# Reading a minibinder's interface with a Mut7-C RNAse domain protein

We start with a 72-residue minibinder built around three helices, and it has no reliably predicted way of sitting on its target, a Mut7-C RNAse domain-containing protein from Pseudomonadota. Every structure and outcome here is computed, and none is measured in an assay.

Target: MESAPRFLCDVMLARLARYLRAAGLDTTLAAETATDAQILREAIDEGRWLLTADRKITEHKAAKGHVLQLPFGSFDLQAAVLSGQFNIDWLSHAFTRCLMDNTPLQPATAEHALQVPEDARQPVEELLVCPNCGRVYWRGSHYKRMRKKLESWQENPAAVATVEPL

Starting design: QRRRIELDDKELDAVINRLLAAAFQGETGYAREVAERYSRRSRRAAIEQLRKYMRINRDKRPGFERIIAILQ

Predicted structure:
């Protein structure tokens, strides 16, 4: 049962953590107050790869084999590095985890559908719910933007890689 | 000319990111600019990072190797 990697993102990578969860990957986010040593220990103890843009944490001797340093400043570069390390499948399990708390999603019920705004009407069978926080997910504009990004990474992250201007 | 601008950490990170994008894309133009403009210390730091990512992205090795050769 080791086919998909599990991640711990440092706090500076909160947006990346949401996209990894959107891809269906088990991804936790470090506490804002945690030290580098605490975050590294947590990742090791939970069997997670620590994702960070901070070079300093990679200098710990315990980091080898447990930490992946990601380039700062570009999701596309980060996705390319992740795909190279882990052969990530960005799409097959997309939108199966809660973006907010990492919990696997479940099919929504008619009661959950009442939480969707009236102008965002969709069939109940297309809705998912987080059983932990109750958030309902539907295929609106937010979903479409995230899915398009995941599709670009699945197709060829190297070809779409961009870098912020200096 | 081989002299030589020293880079602070943020500037070095930005240069490394552009070199990474170039390596993934097989482009060498920016690497030539880096080789002419920046110090040997800065170039060695960039090479170290490029080699790290080259080991991960083996299918892109030729693009990385060309850039590293230019920076040396």
């Amino acid at each position: 049962m080791e086919s998909a990697p599990r991640f711990l993102c440092d706090v500076m990578l909160a947006r990346l953590a949401r996209y990894l969860r959107a891809a269906g990957l088990d991804t936790t986010l470090a506490a804002e107050t945690a030290t580098d040593a605490q975050i590294l220990r947590e990742a090791i103890d939970e069997g997670r790869w620590l994702l960070t843009a901070d070079r300093k944490i990679t200098e710990h001797k315990a980091a080898k084999g447990h930490v992946l340093q990601l380039p700062f400043g570009s999701f596309d570069l980060q996705a390319a590095v992740l795909s190279g390390q882990f052969n990530i499948d960005w799409l097959s399990h997309a939108f199966t985890r809660c973006l907010m708390d990492n919990t696997p999603l479940q099919p929504a019920t008619a009661e959950h559908a009442l939480q969707v705004p009236e102008d965002a009407r969709q069939p109940v069978e297309e809705l998912l719910v987080c059983p932990n926080c109750g958030r309902v997910y539907w295929r609106g504009s937010h979903y479409k933007r995230m899915r398009k990004k995941l599709e670009s990474w699945q197709e060829n992250p190297a070809a779409v890689a961009t870098v912020e201007p200096l | 000319q081989r002299r030589r601008i020293e880079l602070d950490d943020k500037e070095l990170d930005a240069v490394i990111n552009r070199l990474l994008a170039a390596a993934f894309q097989g482009e060498t133009g920016y690497a030539r600019e880096v080789a002419e403009r920046y110090s040997r210390r800065s170039r060695r730091a960039a090479i170290e990072q490029l080699r790290k990512y080259m080991r991960i992205n083996r299918d892109k090795r030729p693009g990385f190797e060309r850039i590293i050769a230019i920076l040396q």

Substitutions always refer to the binder, and each candidate is made from the best design so far and compared with it.

## E11Q/K52Y

Is E11Q/K52Y predicted to bind more strongly or more weakly than the starting design? Far more strongly, and a definite pose appears. In helix 3, Y52 lies against the target's strand residue Q69 and hydrogen-bonds to its backbone. Q11, in helix 1, only grazes the target's L166. The contacts suggest that the tyrosine matters more, but neither substitution is tested alone. We carry both forward.

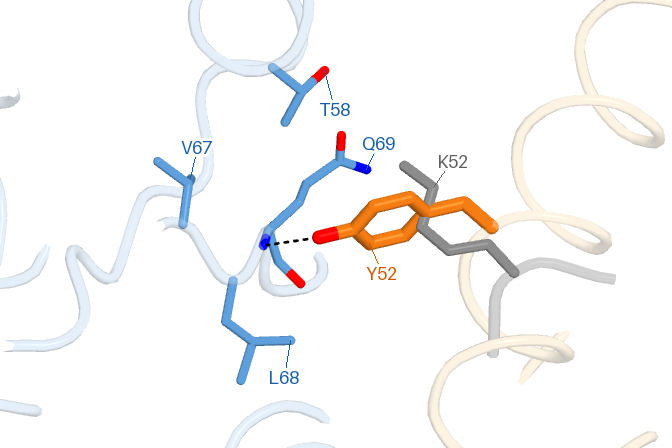
K52Y beside the target's V67, L68 and Q69, with the old side chain gray, the new one orange and target residues blue. Only one of the repeated predictions is pictured each time, with dashes for its possible hydrogen bonds; the discussion ignores those that don't recur across predictions.

## Y53N

Does Y53N favour or disfavour predicted binding? It strongly disfavours it, leaving no dependable pose. Y53, in helix 3, hydrogen-bonds to the target's Q69 while resting on P71 and V81. Asparagine can hydrogen-bond too, but it probably lacks the reach and the broad ring to do both jobs.

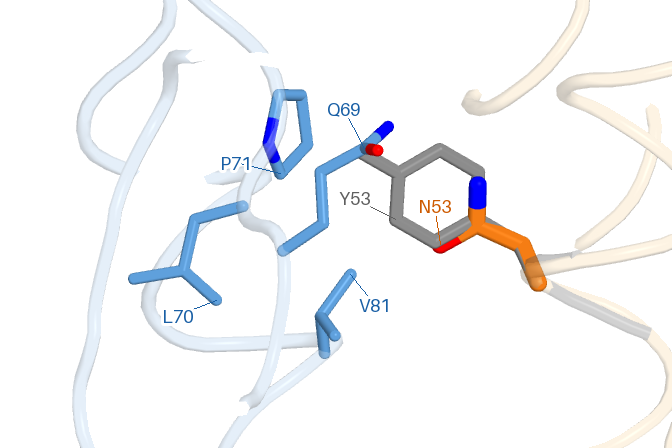
Y53N laid onto the earlier design's pose, near the target's Q69, P71 and V81.

## D13P/K60Q

Would D13P/K60Q be expected to bind less well than the best design so far? Yes, much less well, with its placement now uncertain. D13 forms a salt bridge with the target's R55, whereas the loop residue K60 has no lasting contact. Proline removes the charge and may distort helix 1, so it is the likelier culprit, though the pair is not separated.

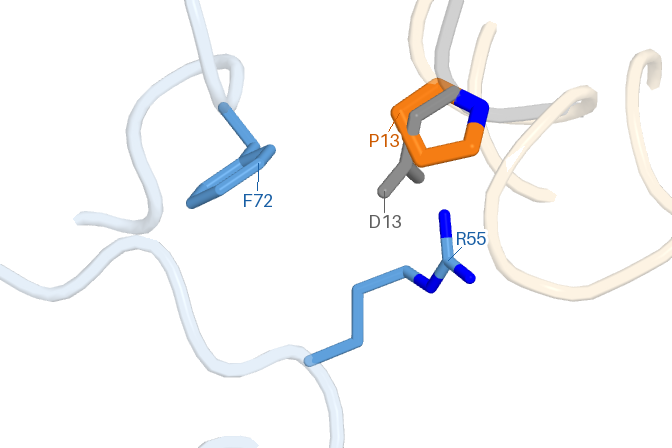
D13P laid onto the earlier design's pose, near the target's R55 and F72.

## I5R/Q25R

Good or bad for predicted binding: I5R/Q25R? Good, and both substitutions stay. In helix 1, Q25 only brushes the target's A158 and A161, but the longer R25 hydrogen-bonds to the backbone of both. The binder's Q49 also gains a hydrogen bond to the target's R55. Loop position 5 makes no regular contact before or after. The new bonds may explain the gain, but we cannot divide the credit.

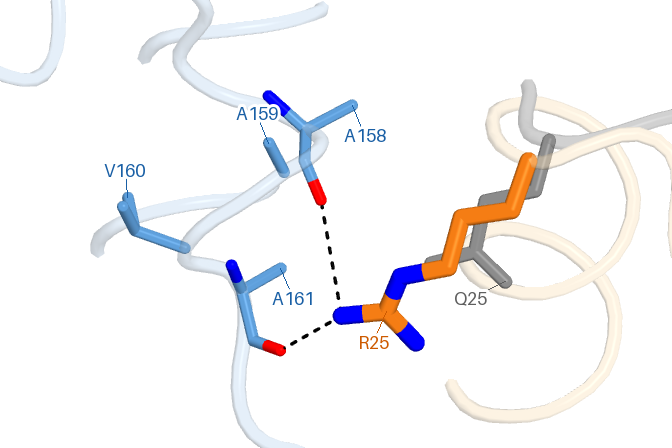
Q25R beside the target's A158, A159, V160 and A161.

## F24N/Y52H

Is F24N/Y52H likely to hurt the interaction? Yes, it is predicted to hurt badly, and the binder no longer settles in place. F24, in helix 1, covers the target's L77, A80 and A158, a nonpolar patch ill suited to asparagine. Histidine is shorter than Y52 and may miss the backbone of the target's Q69. Either loss could be responsible.

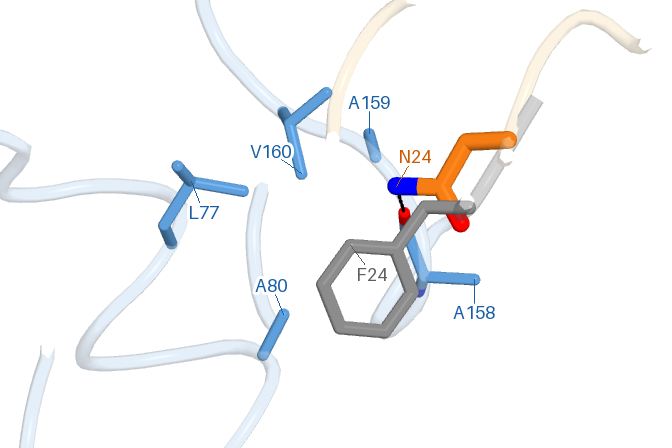
F24N beside the target's L77, A80 and A158.

## N17R/Q49Y

Is N17R/Q49Y a stronger or weaker binder in the prediction? Far weaker, with no clear pose. N17, in helix 1, hydrogen-bonds to the backbone of the target's F72 and sits against L77. Q49, in helix 3, hydrogen-bonds to the target's R55 and Q69. Both replacements are bulkier and may crowd these polar contacts, but we cannot tell which does the damage.

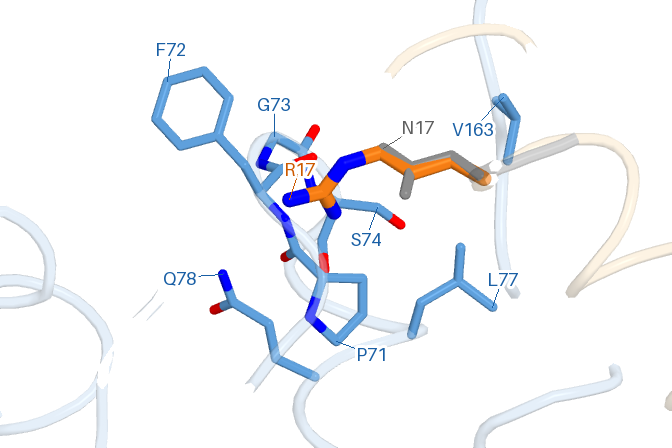
N17R laid onto the earlier design's pose, near the target's F72, G73, S74 and L77.

## R18M/Y53N

Does R18M/Y53N help or hinder modelled binding? It hinders it greatly, and the pose becomes unreliable. R18, in helix 1, only skims the target's V163 and P165, while Y53 engages Q69, P71 and V81. Y53N has already caused such a collapse alone, so we learn little about methionine at 18.

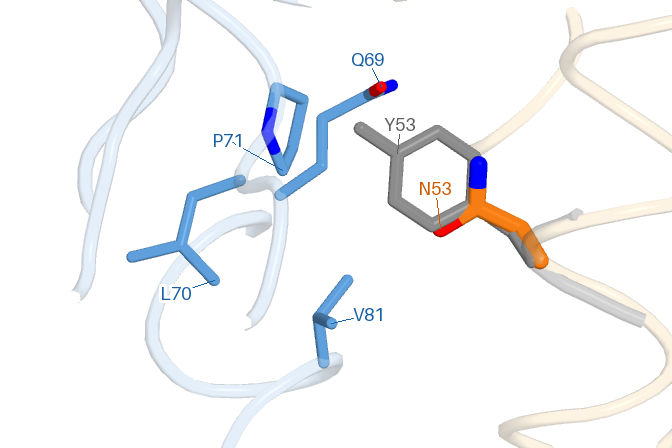
Y53N laid onto the earlier design's pose, with the target's Q69, L70, P71 and V81.

## L20Y/N57A

Would we expect L20Y/N57A to bind less well? Yes, far less well, and no convincing pose remains. L20, in helix 1, nestles against the target's P71 and L77, where a larger tyrosine with a polar tip may not fit. N57, in the loop after helix 3, makes only glancing contact with the target's A80, V81 and G84. Crowding at 20 is a plausible cause, but the alanine may contribute.

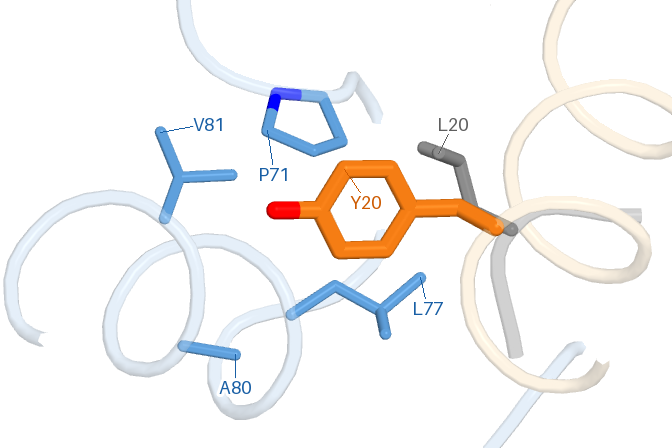
L20Y beside the target's P71, L77, A80 and V81.

## Y30F

Good or bad for computed binding: Y30F? Neither, and it is not kept. Y30, in helix 2, has no persistent target contact, while F30 leans on the target's L166. The hydrogen bond between the binder's Q49 and the target's R55 disappears. These changes either cancel or matter little.

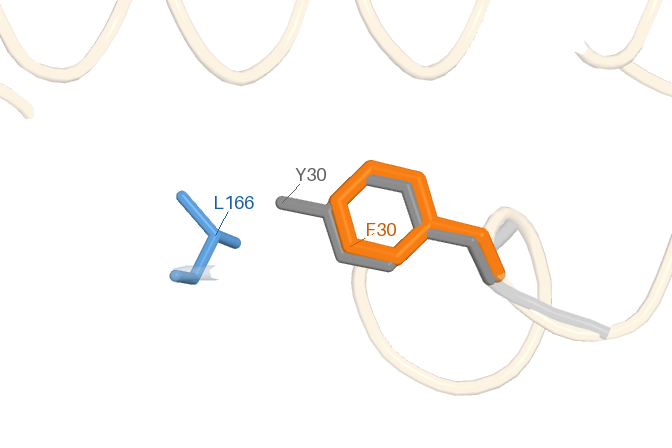
Y30F beside the target's L166.

## D13W/I56S

Is D13W/I56S likely to harm the interaction? Yes, predicted binding weakens, though a pose survives. W13 gives up the salt bridge to the target's R55 and finds no stable partner. In helix 3, I56 rests on the target's L68, V81 and Q85, whereas S56 keeps only Q85, now with a hydrogen bond. The binder's Q49 also leaves R55, and Y53 loses its hydrogen bond to Q69. One new bond apparently cannot repay the combined losses.

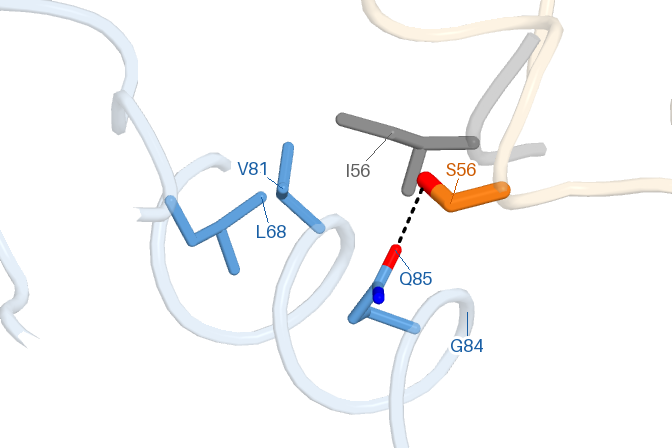
I56S beside the target's L68, V81, G84 and Q85.

## N57F

Does N57F make a stronger or weaker predicted binder? A far stronger one, and we keep it. Where asparagine hardly meets the target's A80, V81 and G84, phenylalanine lies firmly on them. Small side chains leave this helix face open, and a flat nonpolar ring seems well suited to covering it.

The rest of the interface adjusts. The binder's D9 gains a salt bridge to the target's R55, L12 settles against R55, and I56 meets G84. Meanwhile F24 leaves the target's A80, and Q49 loses its hydrogen bond to R55. This time a single substitution earns the credit.

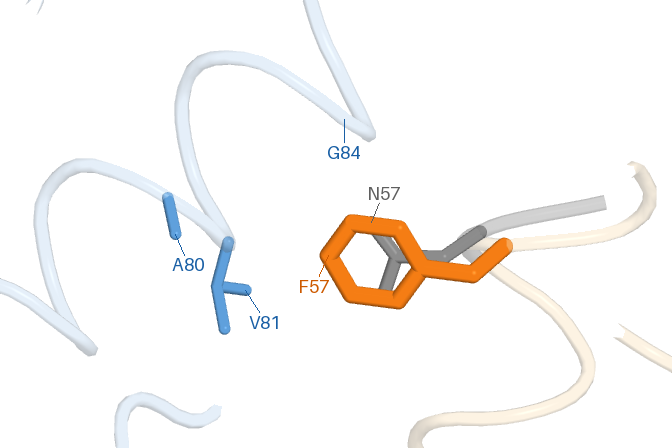
N57F beside the target's A80, V81 and G84.

## A14R

Does A14R favour or disfavour binding in the model? Neither, it seems, so A14 stays. Neither side chain holds a contact with the target from this helix 1 position, so the added length and charge appear to go unused.

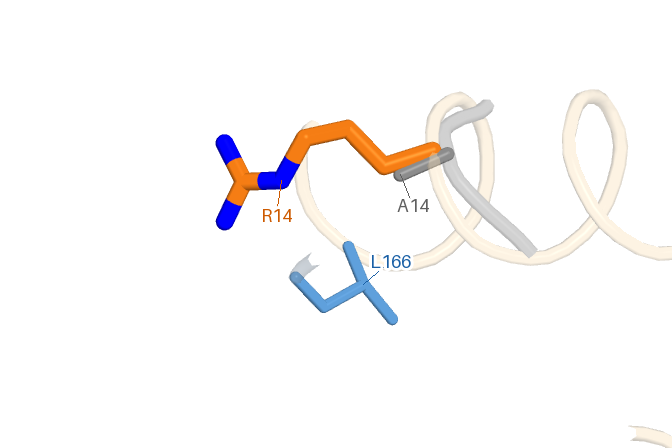
A14R with the target's L166.

## A14R/V34A

Would A14R/V34A be predicted to bind less well? No, about as well, and it is set aside. Here R14 does reach the target's L166, and the binder's F24 regains A80. Position 34, in helix 2, has no regular target contact as either valine or alanine. The added contacts seem to be worth little.

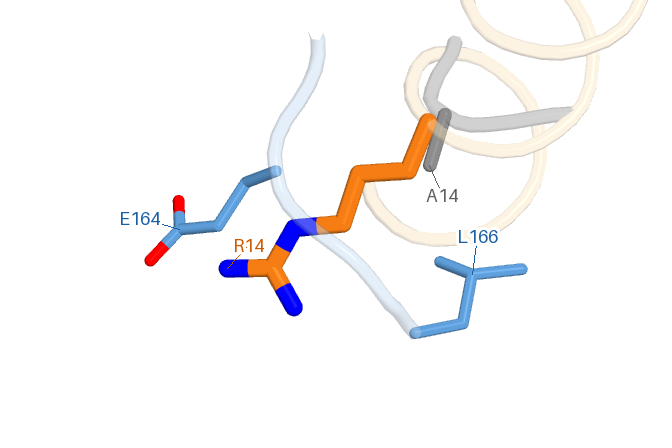
A14R near the target's E164 and L166.

## Y30F/V34A

Good or bad for expected binding: Y30F/V34A? Neither, so the best design so far stands. F30 again finds the target's L166, and A34 makes no more contact than valine does. Touching L166, at the very end of the target sequence, apparently offers little grip.

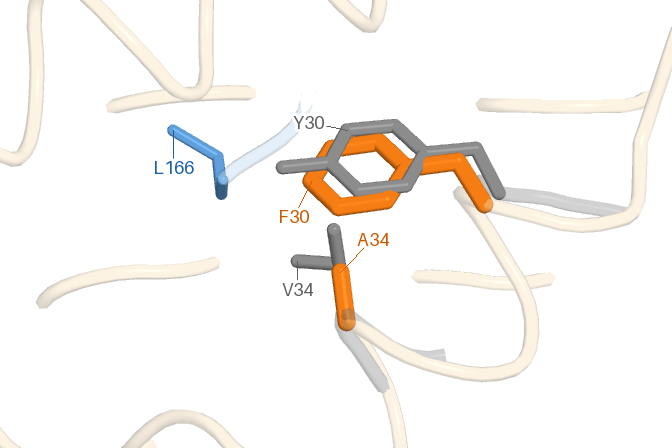
Y30F/V34A with the target's L166.

## R18E/Q49K

Is R18E/Q49K likely to damage the interaction? Yes, severely, by prediction. R18 now rests on the target's V163, which E18 hardly reaches. K49 retains the hydrogen bond to the target's Q69 but puts a positive charge beside R55. The binder's D9 and L12 lose R55, Y53 shifts its hydrogen bond to the backbone of Q69, and F24 regains A80. Repulsion may unsettle the region around R55, although E18 could share the blame.

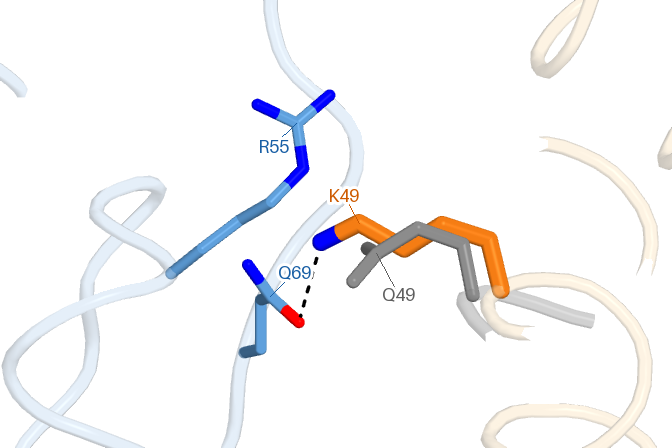
Q49K beside the target's R55 and Q69.

## Y38F

Is Y38F predicted to be a stronger or weaker binder? Neither, it is about on par and is not adopted. This loop position has no sustained target contact with or without the hydroxyl. The binder's L12 slips off the target's R55 at no evident cost, so that contact looks dispensable.

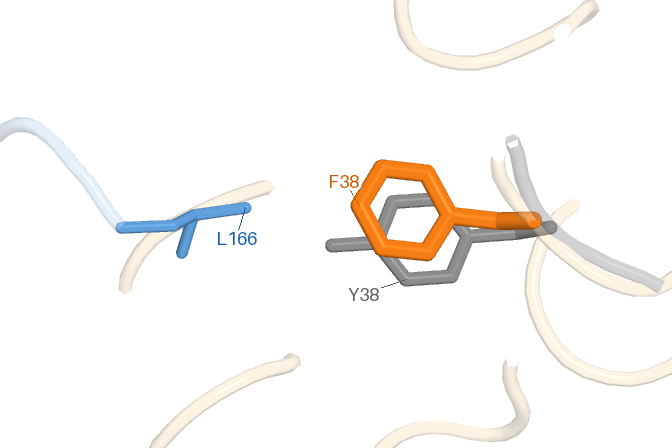
Y38F with the target's L166.

## Q49E

Does Q49E favour or disfavour computed binding? It strongly disfavours it, even though E49 forms a salt bridge with the target's R55 and still hydrogen-bonds to Q69. Look at the neighbours: the binder's D9 loses its own bridge to R55, L12 loses R55, and Y53 loses its hydrogen bond to Q69. A new bond from the binder's R25 to the target's T162 does not compensate.

Perhaps glutamate competes with D9 for R55. Since the candidate with K49 loses the same contacts, the broader inference is that neutral glutamine preserves an arrangement that either charge disturbs.

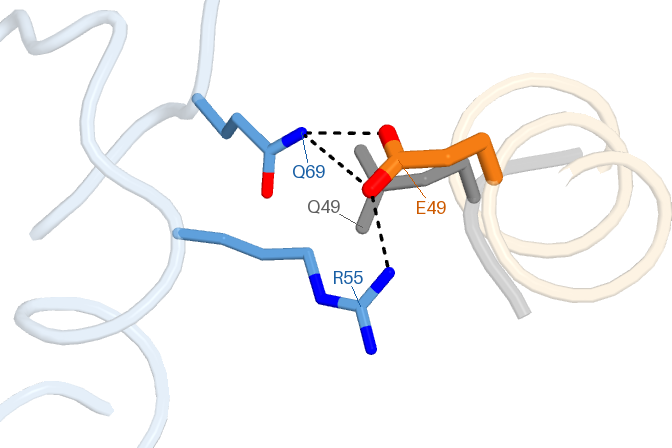
Q49E beside the target's R55 and Q69.

## D9E/R18H

Would D9E/R18H bind less well in the model? No, about as well, and we leave it behind. E9, in helix 1, preserves the salt bridge to the target's R55. H18 keeps V163, adds P165 and L166, and hydrogen-bonds to the backbone of E164. The binder's F24 and Y30 also pick up A80 and L166, respectively. More contact with the target's tail again brings no clear gain, perhaps because it is flexible.

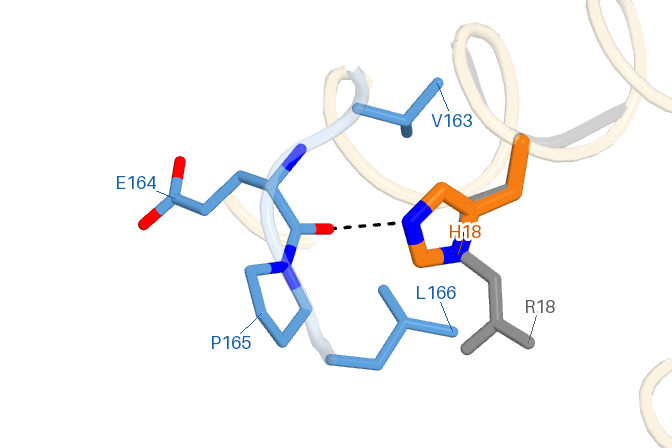
R18H beside the target's V163, E164, P165 and L166.

## L12N/R25W

Good or bad for modelled binding: L12N/R25W? Bad. L12 lies along the target's R55, but N12 only brushes it, and the binder's D9 loses its salt bridge there. R25 no longer has a lasting contact in the best design so far, and W25 merely grazes the target's A158 and A159. The loosening around R55 may explain the decline, but neither substitution is isolated.

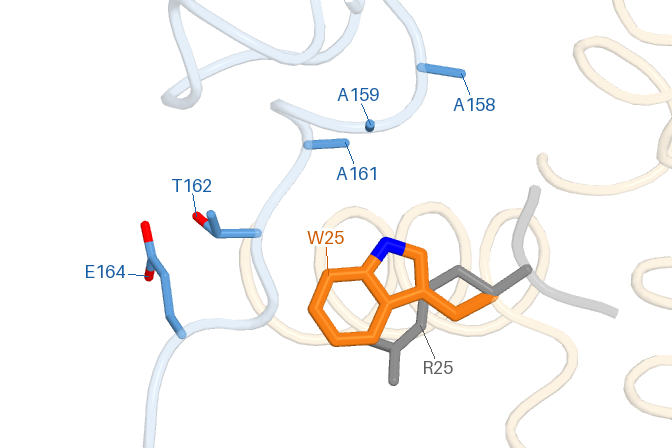
R25W near the target's A158, A159 and A161.

## The final design and what this target wants

The best design overall carries I5R/E11Q/Q25R/K52Y/N57F. It has a confidently modelled interface and is predicted to bind far better than the start.

Final design: QRRRRELDDKQLDAVINRLLAAAFRGETGYAREVAERYSRRSRRAAIEQLRYYMRIFRDKRPGFERIIAILQ

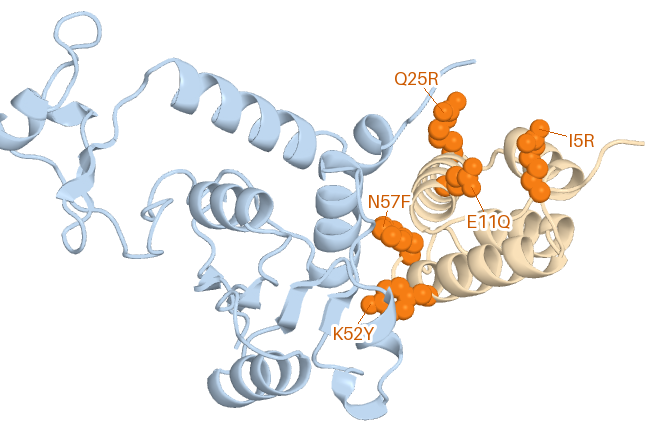
The whole final complex, with the target pale blue, the binder pale orange and side chains that differ from the start as orange spheres.

The predictions favour nonpolar cover for the target's P71 and its helix from L77 to Q85. The binder supplies leucine at 20, phenylalanine at 24, isoleucine at 56 and, with the clearest evidence, phenylalanine at 57.

Around the target's Q69, they favour tyrosines at binder positions 52 and 53, which combine packing with hydrogen bonding, and neutral glutamine at 49. The binder's small, polar N17 suits the backbone of the target's F72. For the target's R55, they favour aspartate at 13 and an acid at 9, with leucine at 12 alongside.

The clearest things to avoid are asparagine at 53 and glutamate at 49, each predicted to be very costly alone. Paired substitutions also caution against lysine at 49, losing the acid at 13, extra bulk at 17, 20 or 49, and small polar residues at 12, 24 or 56. The changes tried at 14, 30, 34 and 38 make little predicted difference, as does extra contact with the target's tail. A new contact is worth judging by what happens to the contacts around it.